# Design review: a nanobody against an Erythrobacteraceae DUF3572 protein

The target, a DUF3572 domain-containing protein from Erythrobacteraceae, or possibly one domain of it: MGDKYSYEKAFTIPQPPDSRFEDNSLSAQTLALAAIGWLVGDAERAERYMAMTGLDPDALRNGLADDAVLASILEFLTNYEPDLIKAAEALATTPEEIVAAHQELAQ

The starting nanobody (VHH): EVQLVESGGGLVQPGRSLTLSCAASGFTVSLNVMGWYRQAPGKQRELVAAILGDGTGYADSVKGRFTISRDNAKNSIYLQMNSLRPEDTALYYCAAIIKRETVRPYWGQGTQVTVSS

This is the structural model for those sequences.
């Protein structure tokens, strides 16, 4: 185990060999769920998210797989470039991919 | 080393129930976003249920039928699947979203659920 680059694009092949780590091209749902995990680790950012969206804490707690809730986290990120850039770095993706994921979940 | 080991899949008739289990090691389940995904042949892997802290969520197609839960002492999550339908047939994956250098998903090998008469 030890070589980080052994994961490259082989993920889509039926037998990725010893990889528990998937390709960085995340589905929109997974990217949004990862963004929630990242966001709740920062109380100030979490409070700004709640304030901006009007969601109460129960709506977030009960909607972790609801596409509308998942879309709202990505919308929050796309509306403030400094958070968008930091989220892209934390999630090993690009701002463009976050914007595209938001569009996919919002329809 | 992060490991996720699913079990509990099988062949069942429509309307019946199954419970999937995912035993985790290398990280603490209660501190991370955990989820169940499924992938039917020819389709994209889709999020079915997620849990973080005391929060949960479900895809619309399974609300009211499936329940995700966590047992902190066993470092495990579960998916109780009731009222199973043929369209629930899929390979089910346990997932953990874990922060290392970046925040990334880790996956198990999957457990097959087949709902057929």
């Amino acid at each position: 185990m030890g070589d980080k680059y052994s994961y490259e694009k082989a993920f889509t092949i039926p037998q990725p060999p010893d990889s528990r780590f998937e390709d960085n091209s995340l589905s929109a749902q997974t990217l949004a769920l990862a963004a929630i995990g990242w966001l709740v680790g920062d109380a100030e950012r979490a409070e700004r998210y709640m304030a901006m969206t009007g969601l109460d804490p129960d709506a977030l707690r009960n909607g972790l797989a609801d596409d509308a809730v998942l879309a709202s986290i990505l919308e929050f990120l796309t509306n403030y470039e400094p958070d968008l850039i930091k989220a892209a770095e934390a999630l090993a993706t690009t701002p463009e991919e976050i914007v595209a994921a938001h569009q996919e979940l919002a329809q | 080393e992060v490991q996720l080991v699913e079990s509990g899949g099988g062949l069942v008739q429509p309307g019946r129930s199954l419970t999937l289990s995912c035993a985790a090691s290398g990280f603490t389940v209660s501190l991370n976003v955990m989820g169940w995904y499924r992938q039917a042949p020819g389709k994209q892997r889709e999020l079915v249920a997620a849990i973080l802290g005391d929060g949960t969520g479900y895809a619309d197609s399974v609300k009211g039928r499936f329940t995700i839960s966590r047992d902190n002492a066993k470092n495990s999550i579960y998916l109780q699947m009731n009222s199973l339908r043929p369209e629930d047939t899929a390979l089910y994956y346990c997932a953990a979203i874990i922060k290392r250098e970046t925040v990334r998903p880790y996956w198990g090998q999957g457990t097959q659920v087949t709902v057929s008469s």

Residues are numbered sequentially along each chain, not by an antibody scheme. Every structure and every judgment of binding here came from computation, not measurement.

In the starting model, the target's helix around Gln29 to Ala34 lay against the binder's Val33 in CDR1, framework residues Tyr37 and Leu47, and Ile97 in CDR3. CDR2 ran beside target Arg61 to Ala65, while CDR3 reached target Trp38 and Ala90 to Ala92. Each round made one change to the parent, the best design up to that point.

## CDR2 and CDR3 around the central helix

Round 1 put arginine in place of Leu52 in CDR2, and computed binding went down sharply. The leucine had rested against target Val40, whereas the arginine variant could not be placed reliably on the target. A long, charged side chain was probably a poor match for this nonpolar spot.

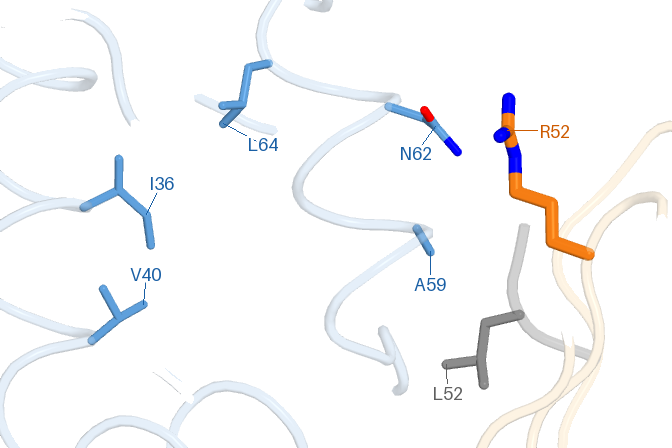
Arginine in place of Leu52 near target Ile36, Val40 and Leu64, with the old side chain gray, the new one orange and target residues blue. Dashes in these pictures mark polar contacts in a single prediction; the text follows the consensus of the predictions, so the two can differ.

In round 2, phenylalanine in place of Ile97 in CDR3 left predicted binding about the same. The ring kept the contact with target Ala34 and added Thr30 and Leu33. However, the pose shifted: binder Leu47 lost its hydrogen bond to target Gln29 and binder Ala50 left target Leu64, while binder Arg104 gained a hydrogen bond to the backbone of target Ala92. Gains and losses may have cancelled, and isoleucine stayed.

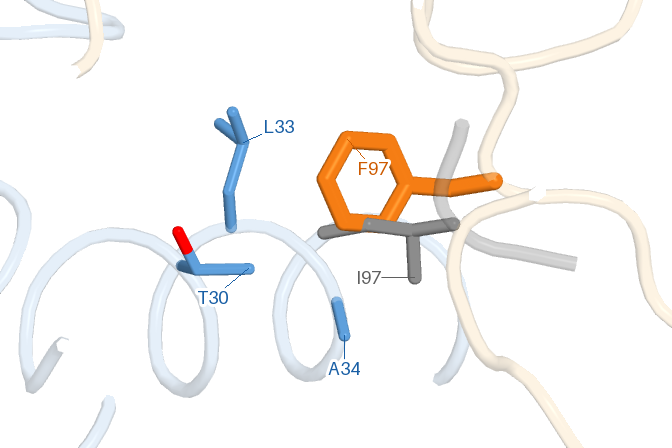
Phenylalanine in place of Ile97, beside target Thr30, Leu33 and Ala34.

With leucine in place of Gly57 in CDR2, the round 3 variant was predicted to bind far more weakly. Glycine had only grazed target Asn62 to Ala65, and leucine gave no dependable model of the complex. The target's backbone likely passed too close to admit a bulky side chain.

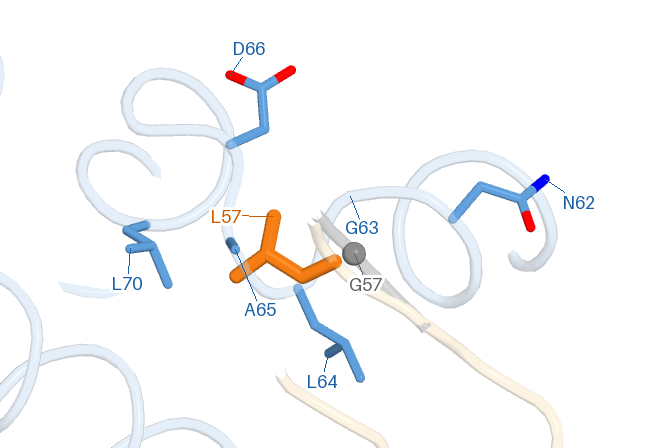
Leucine in place of Gly57, laid onto the parent's pose beside target Asn62 to Asp66 and Leu70.

Round 4 tried alanine in place of Pro105 in CDR3, and computed binding hardly moved. Proline had packed against target Leu26 and Thr30, which alanine only brushed. Binder Val103 also lost target Trp38 and took over the contact with target Ala90 from binder Thr102. The proline's packing appeared dispensable, but the change was not kept.

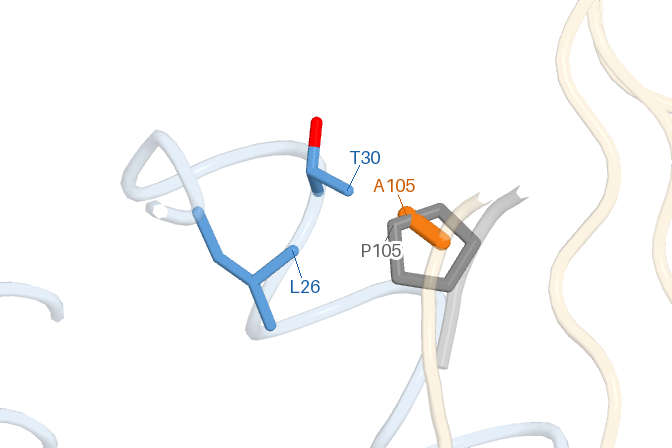
Alanine in place of Pro105, beside target Leu26 and Thr30.

## CDR2 along target Arg61 to Ala65

Proline in place of Gly57, in round 5, was expected to reduce affinity greatly. Where glycine had sat lightly against target Asn62 to Ala65, no convincing arrangement remained. The proline ring adds bulk, restricts the backbone and removes its amide hydrogen, any of which could have mattered.

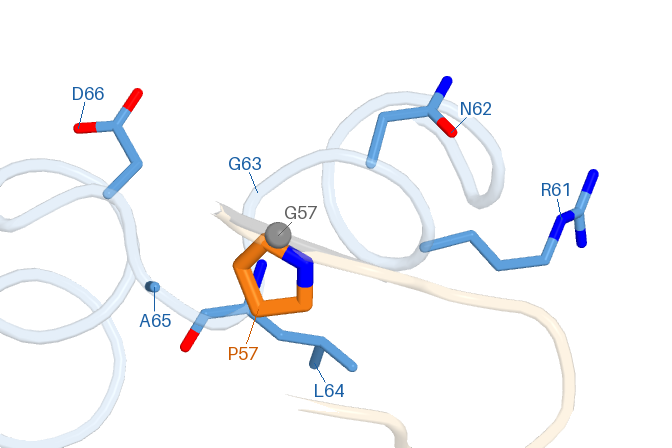
Proline in place of Gly57, laid onto the parent's pose beside target Arg61 to Asp66.

Round 6 placed tryptophan in place of Ala50 in CDR2, and the design was predicted to bind far worse. Alanine's methyl group had nestled against target Leu33 and Leu64. With tryptophan the pose became uncertain, suggesting that this space, though hydrophobic, could not hold a large ring.

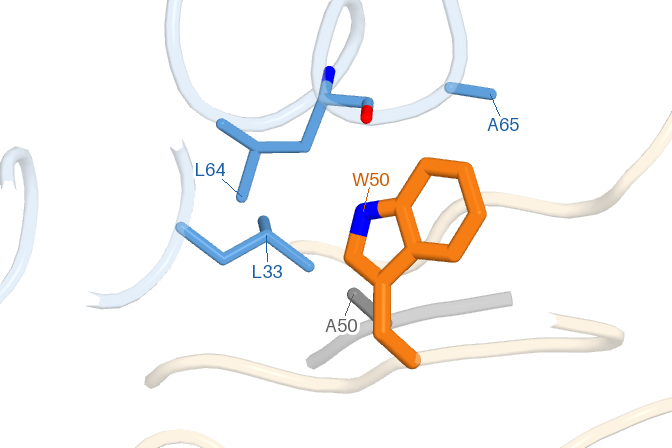
Tryptophan in place of Ala50, beside target Leu33, Leu64 and Ala65.

In round 7, aspartate in place of Leu52 lowered computed binding. Packing on target Val40 gave way to glancing contact with Gly37, Val40 and Leu64. The binder shifted, gaining a backbone hydrogen bond from its Thr56 to target Leu64 but losing CDR3 packing on target Trp38, Ala90 and Ala92. With both charges now disfavored, position 52 seemed to prefer a nonpolar side chain.

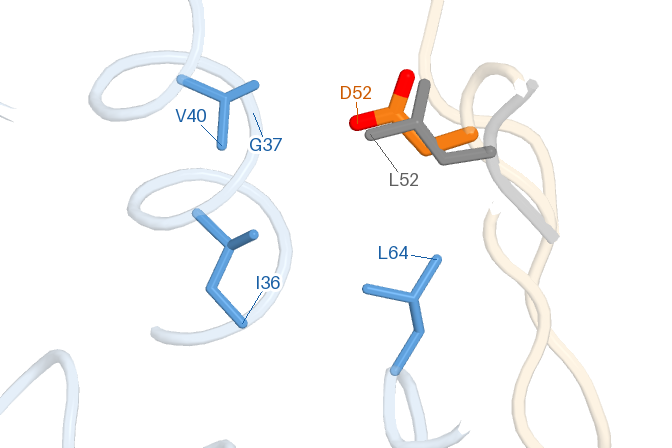
Aspartate in place of Leu52, near target Ile36, Gly37, Val40 and Leu64.

Serine in place of Gly57, in round 8, was expected to enhance affinity, and this design became the parent. Unlike glycine, serine hydrogen-bonded to the backbone of target Asn62, Leu64 and Ala65 and packed against Gly63 to Ala65. Its hydroxyl was apparently small enough to fit and well placed to meet the exposed backbone.

The surroundings adjusted too. Binder Val33 and Leu52 both reached target Leu64, and Leu52 also met target Arg61. In exchange, binder Leu47 stopped packing on target Gln29, binder Ala50 left target Leu33, and binder Thr56 lost its backbone hydrogen bond with target Arg61.

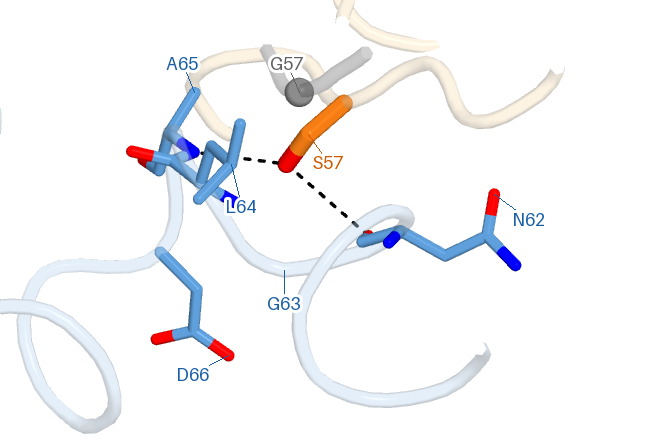
Serine in place of Gly57, beside target Asn62 to Asp66.

Round 9 put lysine in place of Ser57, and computed binding fell steeply. Serine's hydrogen bonds to the target backbone were replaced by no trustworthy pose at all. Lysine can also donate hydrogen bonds, but was presumably much too long for the gap.

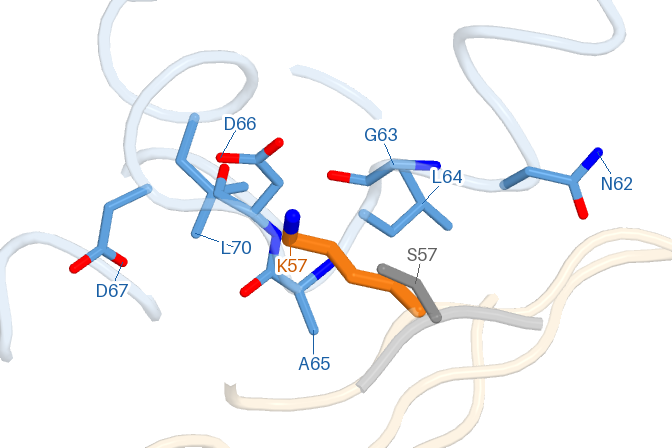
Lysine in place of Ser57, laid onto the parent's pose beside target Asn62 to Asp67 and Leu70.

With histidine in place of Ser57, the round 10 design was predicted to bind much more weakly. The model could not settle the binder against the loop that serine had engaged. Alongside leucine, proline and lysine, this pointed to a size limit that polarity could not overcome.

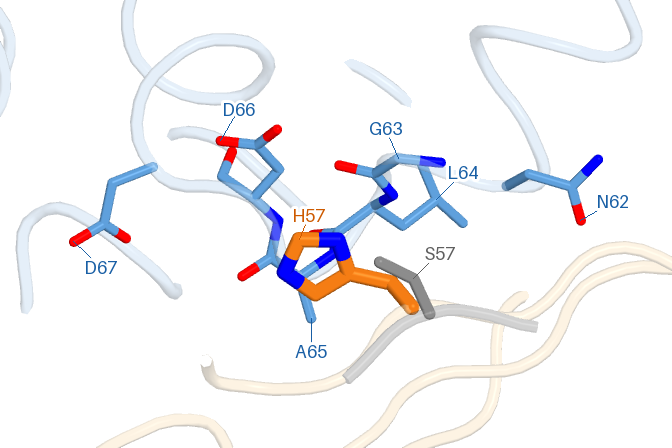
Histidine in place of Ser57, laid onto the parent's pose beside target Asn62 to Asp67.

Tyrosine in place of Ala50, in round 11, was expected to reduce affinity severely. Alanine had touched target Leu64 in the parent, while the tyrosine variant had no reliable placement. As with tryptophan, crowding was the likely cause.

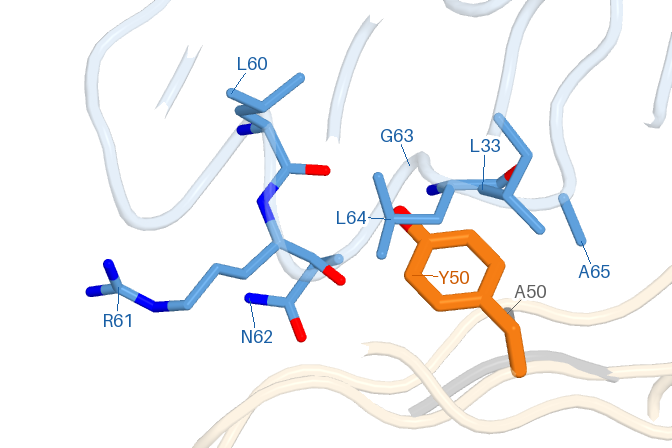
Tyrosine in place of Ala50, laid onto the parent's pose near target Leu33 and Leu60 to Ala65.

Round 12 put arginine in place of Thr56 in CDR2, and the design was predicted to bind more tightly, becoming the new parent. Both residues made a backbone hydrogen bond to target Asn62, so the contacts did not explain the gain. Attraction to the target's overall negative charge was one untested possibility.

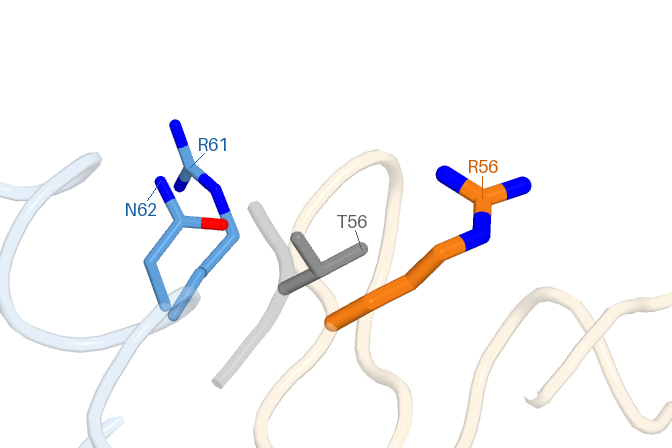
Arginine in place of Thr56, beside target Arg61 and Asn62.

In round 13, arginine in place of Gly55 sent computed binding far down. This CDR2 glycine had skimmed target Arg61 and Asn62, and the variant yielded no credible complex. The turn may have needed glycine's backbone freedom, or arginine may have crowded or repelled target Arg61.

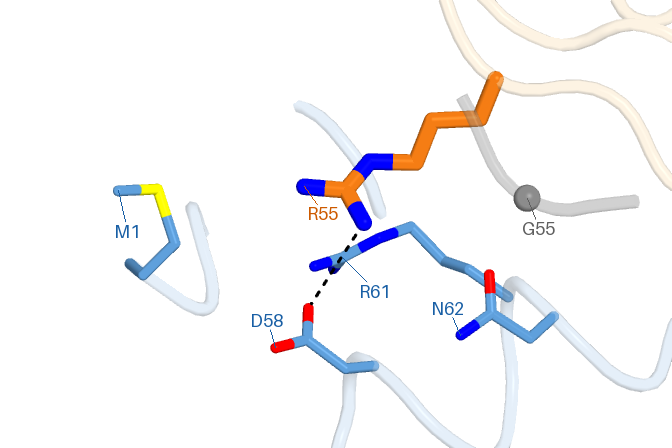
Arginine in place of Gly55, near target Asp58, Arg61 and Asn62.

## The rim of the interface

With valine in place of Arg104 in CDR3, the round 14 variant was predicted to bind worse. Arginine had lain against target Phe21, whereas valine made no lasting contact, probably for lack of reach. New packing of binder Ser57 on target Asn62 did not compensate.

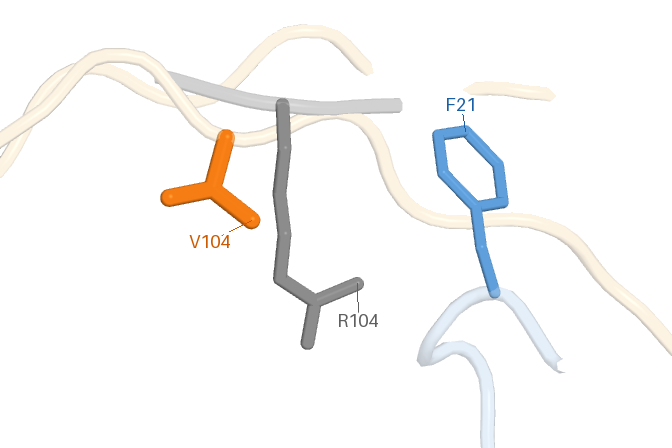
Valine in place of binder Arg104, with target Phe21.

Round 15 tried threonine in place of Asp54 in CDR2, and computed binding dropped heavily. Aspartate had scarcely met target Asn62, and threonine held no contact. The pose moved, separating binder Leu52, Thr102 and Trp107 from target Leu64, Ala92 and Thr30, respectively. The aspartate may have acted indirectly, by shaping the CDR2 turn.

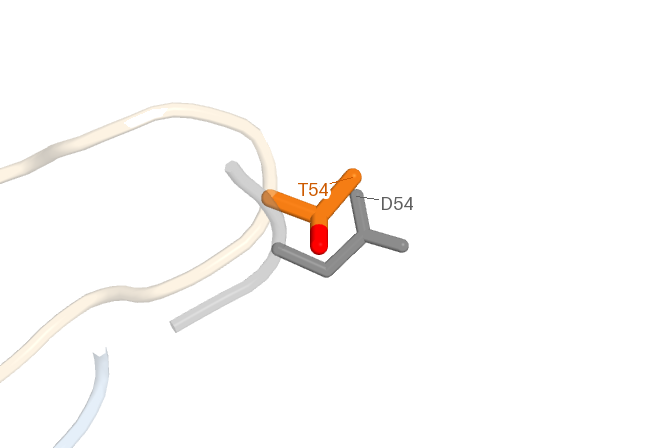
Threonine in place of Asp54, with no target residue near enough to be drawn.

## CDR1 against the central helix

Isoleucine in place of the binder's Val33, in round 16, was expected to enhance affinity and was kept. It preserved valine's contacts with target Leu33 and Leu64 and added Ile36. The extra carbon plausibly filled spare room in this hydrophobic patch.

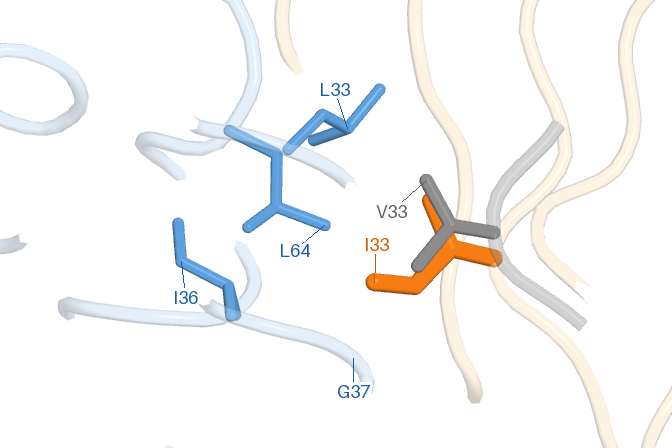
Isoleucine in place of binder Val33, beside target Leu33, Ile36, Gly37 and Leu64.

## The whole interface

The best design carried Ile33, Arg56 and Ser57. It was predicted to bind far better than the start, with a confidently modelled interface.

Its sequence: EVQLVESGGGLVQPGRSLTLSCAASGFTVSLNIMGWYRQAPGKQRELVAAILGDGRSYADSVKGRFTISRDNAKNSIYLQMNSLRPEDTALYYCAAIIKRETVRPYWGQGTQVTVSS

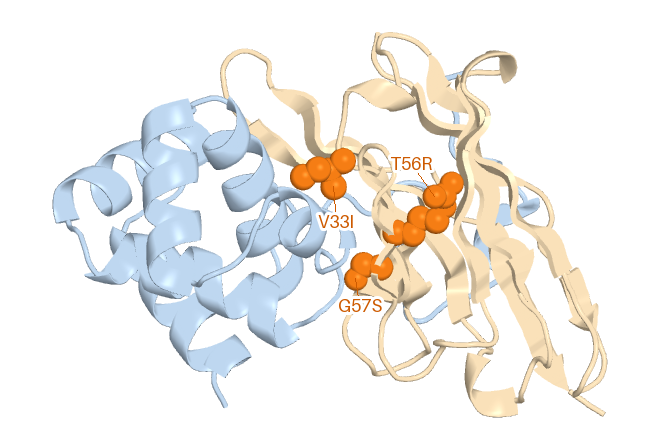
The final complex, with the target pale blue, the binder pale orange and the side chains that differ from the start as orange spheres.

The predictions favored aliphatic side chains at binder positions 33 and 52, around the patch formed by target Leu33, Ile36 and Leu64. They favored a small hydrogen-bonding residue, serine, at binder position 57 against the backbone of target Asn62 to Ala65, and arginine at binder positions 56 and 104. Hydrogen bonds from binder Tyr37, Leu47 and Val103 to target Thr30, Gln29 and Ala90, respectively, also supported the modelled interface, although those positions were never varied. Binder positions 97 and 105 each tolerated the one alternative tried.

The predictions argued against aromatic rings at binder position 50, charge at 52 and side chains larger than serine at 57. They also favored keeping binder Asp54 and Gly55, where the single replacement tried at each was very costly despite little direct contact with the target.